A binder for this site on a universal stress protein from Leuconostoc has to satisfy two kinds of chemistry at once. The edge of a β-strand offers backbone groups that need precisely placed hydrogen-bond partners, while the surrounding helices and loops mix greasy side chains with charged ones. Our starting point is an 88-residue minibinder, and each round tries substitutions on the best design so far, called the template. All the structures and binding effects described here are computed rather than measured.

Target sequence: MAYKNILVAIDGSDVSNVLIKKAVEFAPQAHLDILTVVDTRSGGYFGTVVMNDDIIYQMEQDAEKVINKAYEYAKSLGHDNTDVHVRFGSPKQVIAREFPKDHNSDLIVVGKTGLSPLQRVMAGTVPAFVIQVADMDVLVMR

Starting binder: MSLRERLFRLLEEELEGSEKGREILEEFKEKAKKLEKRGKPAYPVGVSADGDGVAFFIIKNAKNDEEAEEIIRRFREVFREEIEEARR

Co-folded model of the target and the binder:
Amino acid sequence: MAYKNILVAIDGSDVSNVLIKKAVEFAPQAHLDILTVVDTRSGGYFGTVVMNDDIIYQMEQDAEKVINKAYEYAKSLGHDNTDVHVRFGSPKQVIAREFPKDHNSDLIVVGKTGLSPLQRVMAGTVPAFVIQVADMDVLVMR
Amino acid sequence: MSLRERLFRLLEEELEGSEKGREILEEFKEKAKKLEKRGKPAYPVGVSADGDGVAFFIIKNAKNDEEAEEIIRRFREVFREEIEEARR
Repeated sequence: MAYKNILVAIDGSDVSNVLIKKAVEFAPQAHLDILTVVDTRSGGYFGTVVMNDDIIYQMEQDAEKVINKAYEYAKSLGHDNTDVHVRFGSPKQVIAREFPKDHNSDLIVVGKTGLSPLQRVMAGTVPAFVIQVADMDVLVMR
Repeated sequence: MSLRERLFRLLEEELEGSEKGREILEEFKEKAKKLEKRGKPAYPVGVSADGDGVAFFIIKNAKNDEEAEEIIRRFREVFREEIEEARR
């Protein structure tokens, strides 16, 4: 089986480049979609959040920096078949369901955050949800 | 024993040592049953060194054991250095 469309979900942490490098090594002929998701629920108090335009703009600018660095890294590895994306919403829902459906992803690559042994990789928040919910193959790494 | 049975046994050995691990294993098994009913048997592959997980790969769309083994071989090649480094 040859992967055609790989979703690499990053948050701009040190792990982001490891995810990209391994995705390129694993499937050098595949299209890479590098995604960062801005979590729009983190600032709400009562389940309803109205963010002003300045806050949203800054969050978007920060996310653009993350994916631009990721794009440059993929190019430095010689992988030009790469697009980068910013989405707003619930990270686990966007990564596990929405983005793969919209982009026909057949492999999802995510990193674990702040976990160590294999059991903790699977016990994490976003990676565990993606493993359980996504219909396609999933690679989780540290 | 089939490839899937071996892979699930290795996953069980990795996770059985804690209450959290056992909960994760049971939840994963429930999802794997649903995938199997849809004709998508799950192949869980872990890479662990010195008790630290390096990567976890789950294959859901392999047609048979032979295709899954090819994908697993490539996964192990790509993660060879991480495995060796972690075993120092």

In the starting model, the binder's second strand pairs with the target's strand from Val138 to Arg142. The binder's second helix lies against target Met122, Ile131 and Gln132, and its third helix runs past target Lys22 and Phe26.

Round 1 combines Gly46Ser, Phe57Ala and Phe75Trp, and predicted affinity decreases sharply. The binder's Phe57, on the pairing strand, nestles among target Tyr3, Phe26, Val138 and Leu139, whereas alanine only grazes the last two. Trp75 in the third helix extends its reach from target Leu139 to Phe26 and Leu107, and position 46 has no steady contact either way. The missing ring at 57 is a plausible cause, though it is not isolated here.

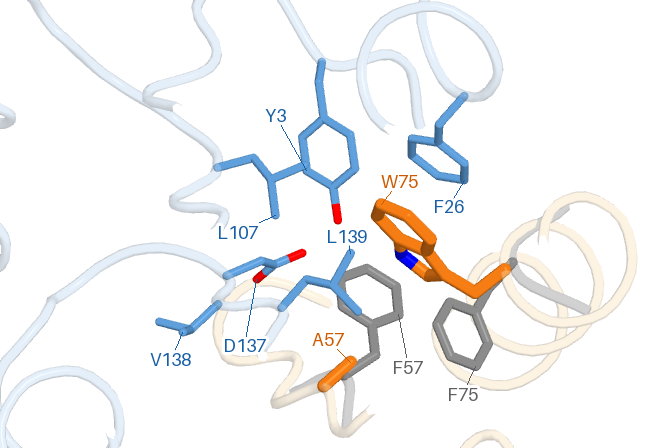
Phe57Ala and Phe75Trp beside target Tyr3, Phe26, Leu107 and Leu139, with old side chains in gray, new ones in orange and target residues in blue. Dashes in these pictures mark polar contacts in a single prediction; some don't hold up in repeat predictions, and the text doesn't count them.

Round 2 tries Ile59Tyr and Lys60Tyr, and the variant is predicted to bind far worse. In the template, Ile59 rests against target Asp137, while Lys60, in the following loop, hydrogen-bonds to the backbone of target Ile131 and Ala134. Two rings may crowd this junction, but the variant cannot be placed reliably enough to tell.

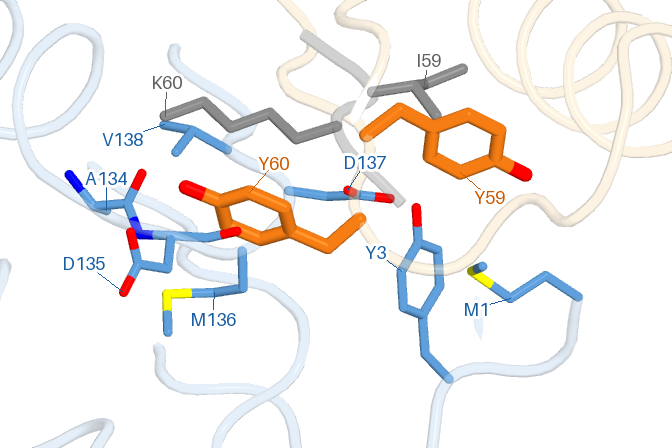
Ile59Tyr and Lys60Tyr, laid onto the template's pose, near target Ala134, Met136 and Asp137.

Round 3 makes Glu14Ile and Phe56Ile, leaving predicted affinity about the same. Position 14, in the first helix, loses its touch on target Leu118. On the strand, Ile56 gives up target Leu118 and Ile131 but keeps Met122 and the backbone bond to Val140. The lost packing appears dispensable, and the template stays.

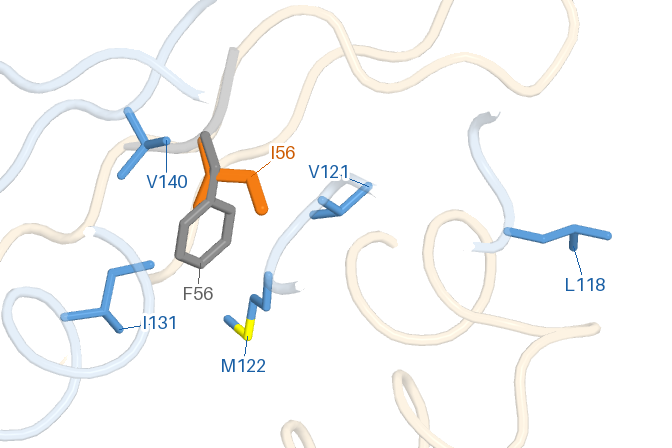
Phe56Ile among target Leu118, Met122, Ile131 and Val140.

Round 4 brings Ala62Leu, Ile71Phe and Phe75Arg, which together are expected to hurt badly. Ala62 is a loop residue with no steady contact, while Ile71 and Phe75 cover target Met1 and Leu139, respectively. A charge beside that leucine could be costly, but the variant's placement is too uncertain to confirm it.

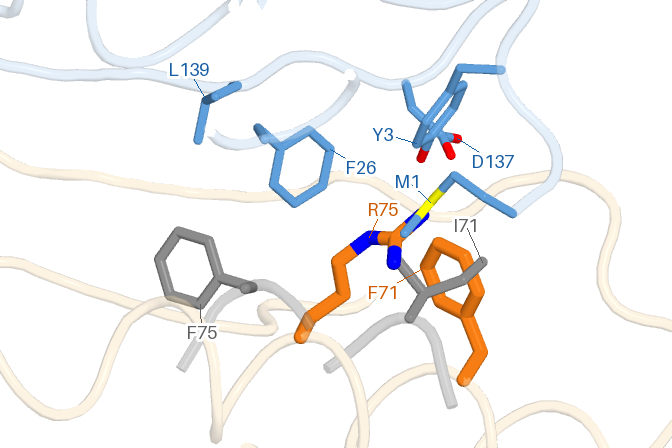
Ile71Phe and Phe75Arg near target Met1, Tyr3, Phe26 and Leu139.

With Val54Ile and Glu82Thr in round 5, predicted affinity decreases. The strand's backbone bond from position 54 to target Arg142 survives. In the third helix, Glu82's salt bridge to target Lys22 becomes a hydrogen bond from threonine. That weaker pairing may contribute, although the bulkier Ile54 cannot be ruled out.

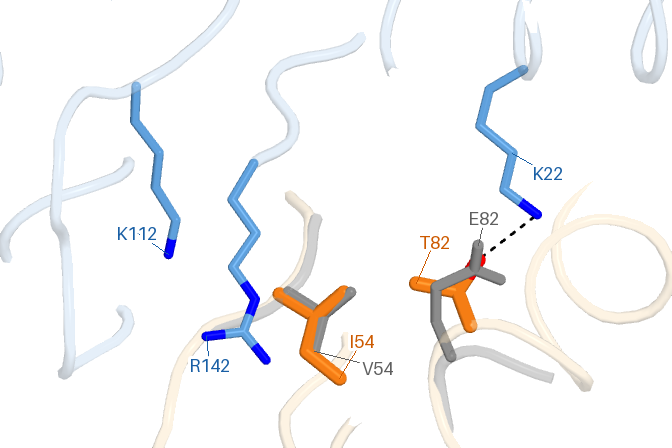
Val54Ile and Glu82Thr with target Lys22, Lys112 and Arg142.

Round 6 introduces Glu27Phe, Lys40Phe and Lys60Met, and the set is predicted to destabilize the complex severely. Glu27 had hydrogen-bonded to target Gln132, and the loop residue Lys40 had only brushed target Asp135. Methionine at 60 lacks lysine's ability to donate side-chain hydrogen bonds to the target backbone. No dependable arrangement emerges, so the cause stays open.

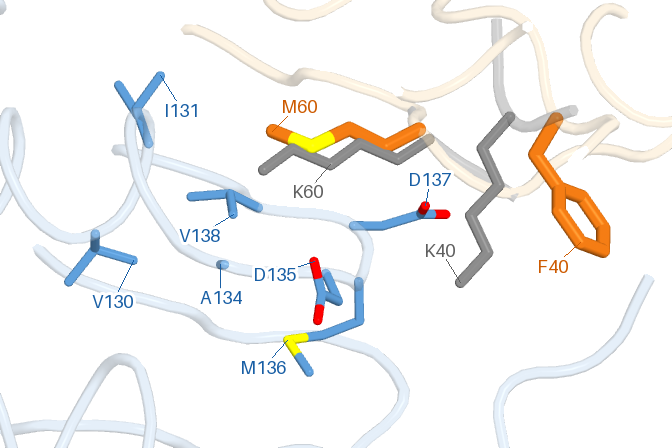
Lys40Phe and Lys60Met near target Ile131, Ala134, Asp135 and Met136.

Round 7 tests Phe57Ser alone, and the design is predicted to bind worse. Ser57 makes a backbone bond to target Val138, but the ring's hydrophobic contacts vanish. The binder shifts, losing the bond between its Val54 and target Arg142. This suggests that the phenylalanine both fills a greasy patch and holds the strand in position.

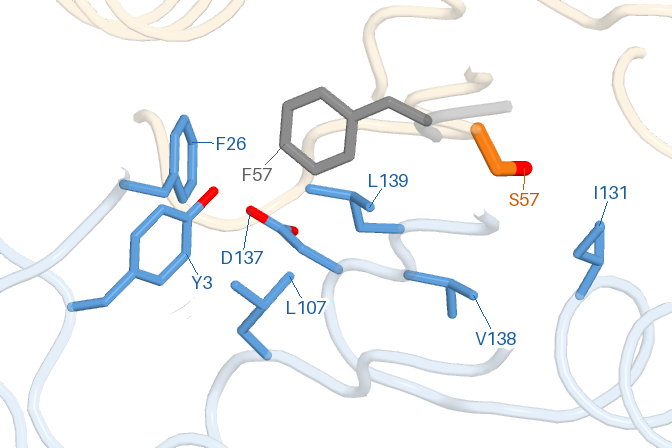
Phe57Ser beside target Tyr3, Phe26, Val138 and Leu139.

Round 8 makes the single substitution Glu27Leu, and predicted affinity increases. From the second helix, glutamate had reached only target Gln132. Leucine lies against target Ala128, Ile131 and Gln132, and a hydrogen bond to Gln132 now comes from its backbone. Nearby, the binder's Glu23 gains contact with target Val121 and Met122. A nonpolar side chain probably suits this largely nonpolar helical face better than a carboxylate does. This design becomes the template.

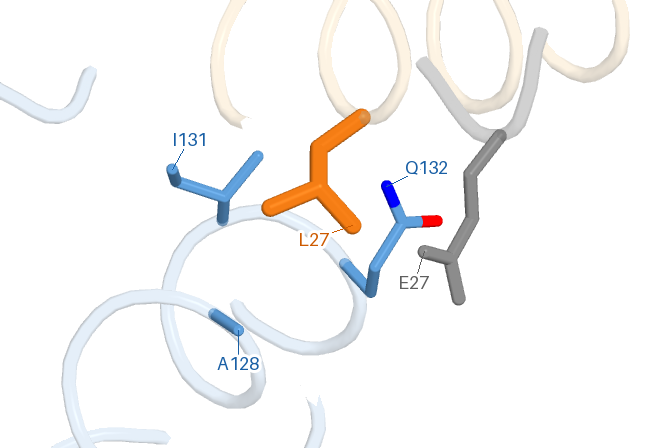
Glu27Leu against target Ala128, Ile131 and Gln132, with the old binder laid onto the new pose.

Round 9 pairs Glu70Arg with Phe75Met, and the variant is predicted to bind much worse. Arg70 hardly reaches target Met1, which glutamate had leaned on. Met75 leaves target Leu139 and only skims Phe26. The third helix seems less well seated, perhaps because a flexible methionine fills the space less effectively than phenylalanine.

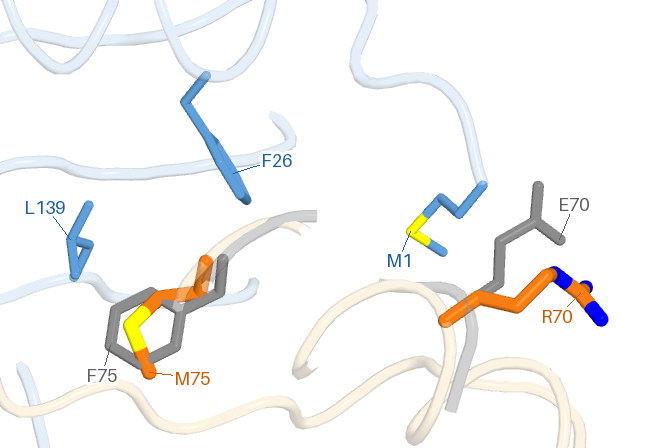
Glu70Arg and Phe75Met near target Met1, Phe26 and Leu139.

In round 10, Asp52Asn, Phe57Tyr and Glu70Asp bring a large decrease in predicted affinity. Asn52, on the strand, loses a salt bridge with target Lys112, and Asp70 withdraws from target Met1. Tyr57 has a backbone bond to target Val140 but none of phenylalanine's packing. Its hydroxyl may fit poorly in that hydrophobic spot, though the lost charge pair could matter too.

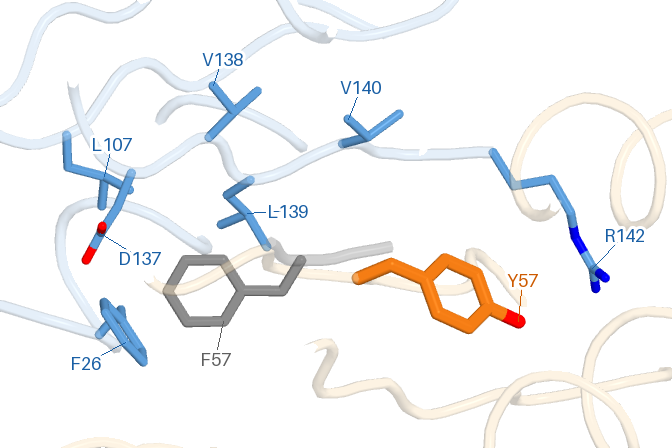
Phe57Tyr near target Phe26, Leu107, Leu139 and Val140.

Round 11 applies Lys34Leu, Ala49Tyr and Arg74Pro, a combination expected to hurt substantially. Neither Leu34 nor Tyr49 engages the target steadily. Arg74 had lain against target Phe26 and hydrogen-bonded to the backbone of Glu25 and Phe26, whereas proline makes only glancing contact. Lacking a backbone NH, proline may also distort the third helix.

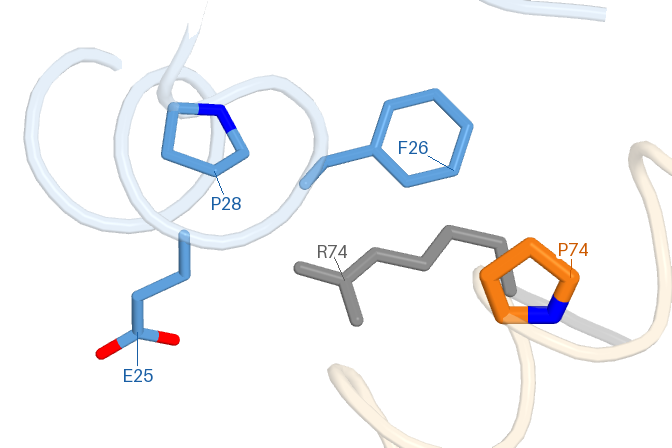
Arg74Pro beside target Glu25, Phe26 and Pro28.

Round 12 tries Glu23Arg and Ile71Gly, and predicted affinity decreases steeply. Arg23 loses glutamate's contacts with target Val121 and Met122, while Gly71 has no side chain to cover target Met1 and Tyr3. The binder's Leu27 also parts from target Ile131 and Gln132. Both helices apparently loosen, and either substitution could be responsible.

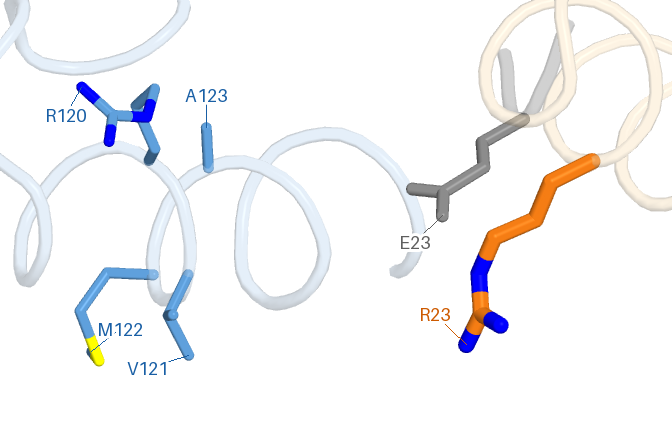
Glu23Arg near target Arg120, Val121, Met122 and Ala123.

Round 13 makes Ile58Leu and Arg74Lys, which together are predicted to stabilize the complex. Leu58 keeps the strand's backbone bond to target Val138 but loses its packing there. Lys74 still lies on target Phe26, without arginine's hydrogen bonds, and the binder's Lys60 gains a bond to the backbone of target Met136. These mixed changes do not readily explain the gain. Both substitutions enter the template.

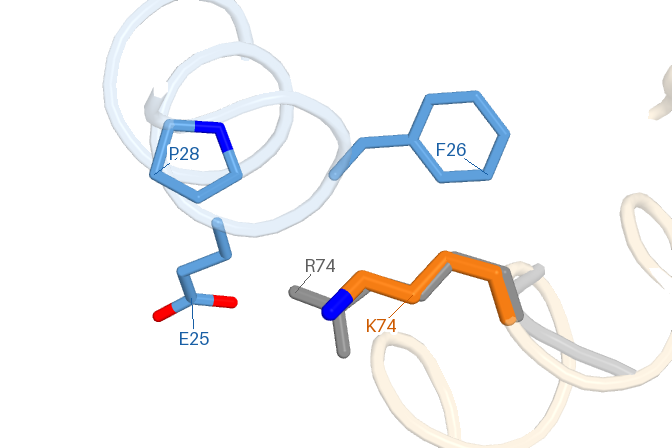
Arg74Lys beside target Glu25, Phe26 and Pro28.

Round 14 combines Arg4Ser, Lys20Glu and Lys60Gln, and the result is predicted to bind better. Position 4 stays clear of the interface. Lys20, in the second helix, had scarcely met the target, but Glu20 forms a salt bridge with target Lys112. Gln60 preserves the hydrogen bonds to the backbone of target Ala134 and Met136 and adds contact with Asp135. The new charge pair and the well-fitting amide may both contribute, and all three substitutions carry forward.

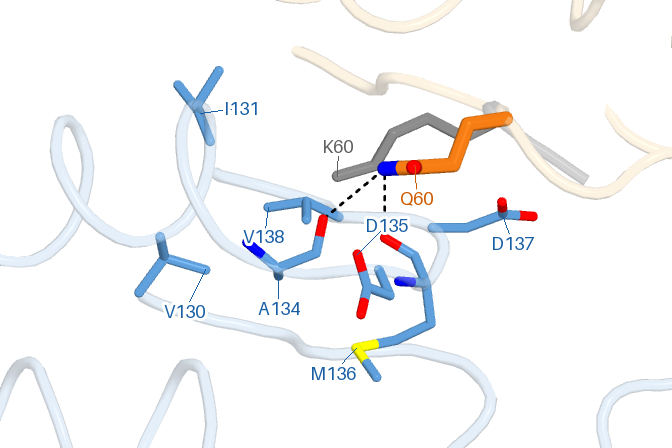
Lys60Gln beside target Ala134, Asp135, Met136 and Asp137.

Round 15 tests Glu20Asp, Glu23Gln and Lys31Arg, with little change in predicted affinity. Asp20 retains the bridge to target Lys112, and Gln23 hydrogen-bonds to the backbone of target Arg120 and Met122. Further along the same helix, Arg31 adds a salt bridge to target Asp135. Such polar contacts may only just repay the cost of shedding water. The template is unchanged.

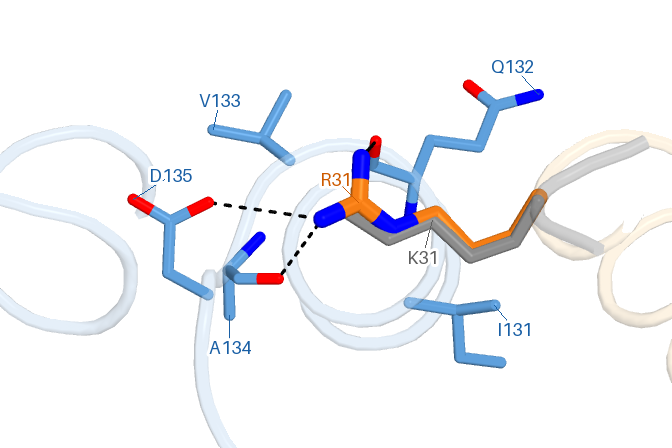
Lys31Arg near target Gln132, Ala134 and Asp135.

Round 16 brings Glu70Asp, Val78Lys and Glu82Trp, and the variant is predicted to bind about as well as the template, which stays. Asp70 loses a hydrogen bond to target Met1, while Lys78 keeps valine's packing against target Glu25 and Phe26. Trp82 trades the salt bridge for broad contact with target Lys22, Glu25 and Met141, as the binder's Phe79 loses Lys22 and Met141. The gains and losses may cancel, so the bridge appears replaceable.

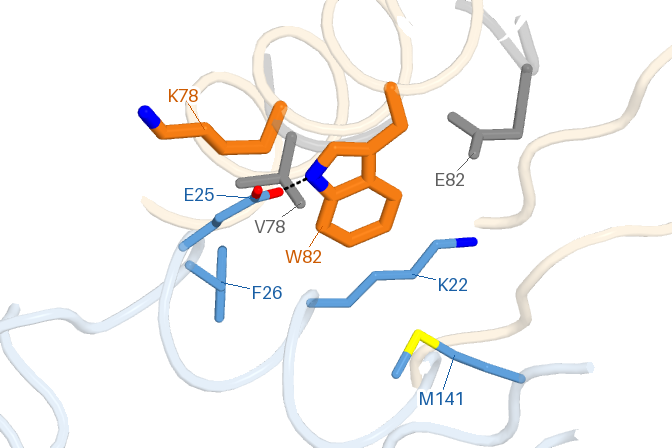
Val78Lys and Glu82Trp with target Lys22, Glu25, Phe26 and Met141.

Round 17 substitutes Phe28Val and Phe56Leu, which are expected neither to help nor to hurt appreciably. Val28, in the second helix, retreats from target Ile131, while Leu56 picks up that residue and keeps the backbone bond to target Val140. One hydrophobic side chain seems to stand in for another, and the template is kept.

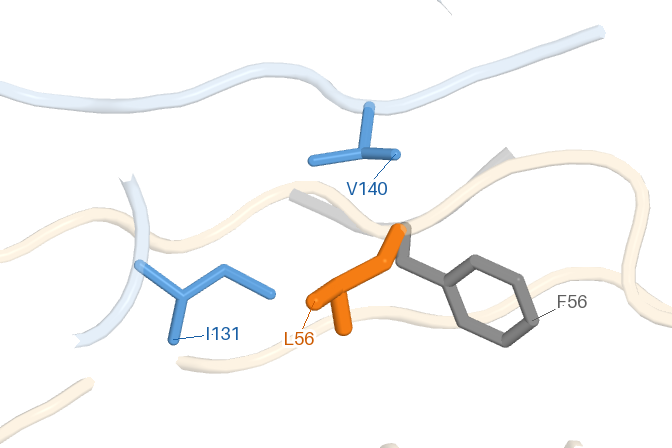
Phe56Leu beside target Ile131 and Val140.

Round 18 tries Leu27Ile, Glu30Gln and Gly53Lys, and predicted affinity holds roughly steady. Ile27 reproduces leucine's contacts with target Ala128, Ile131 and Gln132. Gln30 adds a hydrogen bond to target Gln132, and Lys53, on the strand, only brushes target Lys112 and Arg142. Either branched side chain seems to serve at 27, and the template stands.

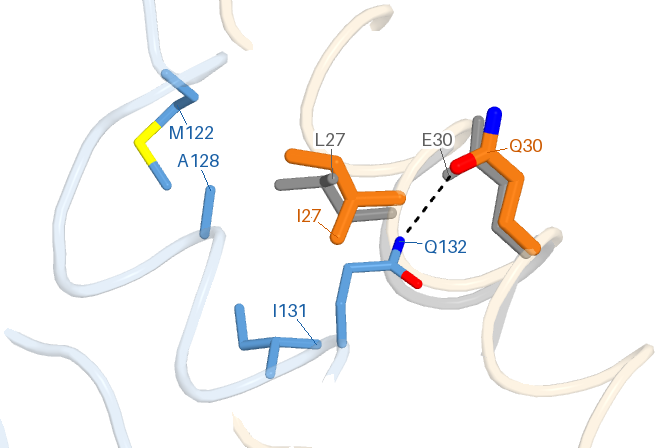
Leu27Ile and Glu30Gln near target Met122, Ala128, Ile131 and Gln132.

The best design overall is the one from round 14, carrying Arg4Ser, Lys20Glu, Glu27Leu, Ile58Leu, Lys60Gln and Arg74Lys. It is predicted to bind far better than the starting binder, and its interface is modelled with confidence.

Final binder: MSLSERLFRLLEEELEGSEEGREILELFKEKAKKLEKRGKPAYPVGVSADGDGVAFFLIQNAKNDEEAEEIIRKFREVFREEIEEARR

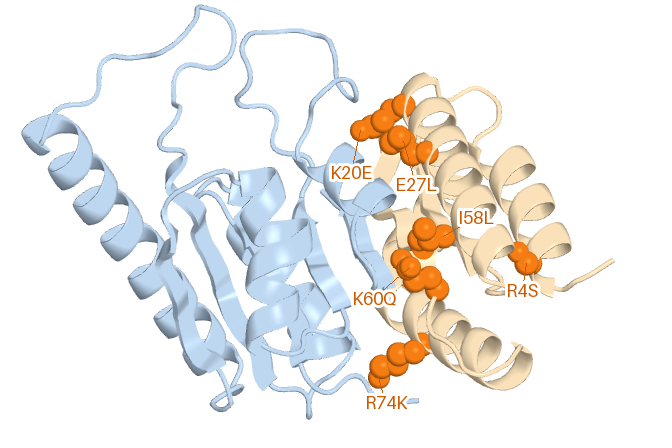
The whole final complex, with the target in pale blue, the binder in pale orange and side chains that differ from the start as orange spheres.

For this target, the predictions favor a paired strand with hydrophobic support on both sides. Binder positions 54, 56 and 58 supply backbone bonds to target Arg142, Val140 and Val138, and the side chains at 56 and 58 allow some nonpolar variation. The clearest side-chain preferences, each tested alone, are phenylalanine at 57 among target Tyr3, Phe26 and Leu139, and leucine at 27 against target Ala128, Ile131 and Gln132, where isoleucine also appears to fit.

Evidence from combined substitutions favors keeping the binder's Ile71 over target Met1 and Tyr3, and its Phe75 over target Leu139. It also supports a long side chain such as lysine at 74 against target Phe26, a hydrogen-bond donor such as glutamine at 60, and an acid at 20 facing target Lys112. Extra polar contacts around the rim bring little further predicted benefit. The choices to avoid, most of them implicated only alongside other substitutions, are small or hydroxyl-bearing residues at 57, tyrosine or methionine at 60, replacements for Phe75, and proline or glycine where the third helix meets the target.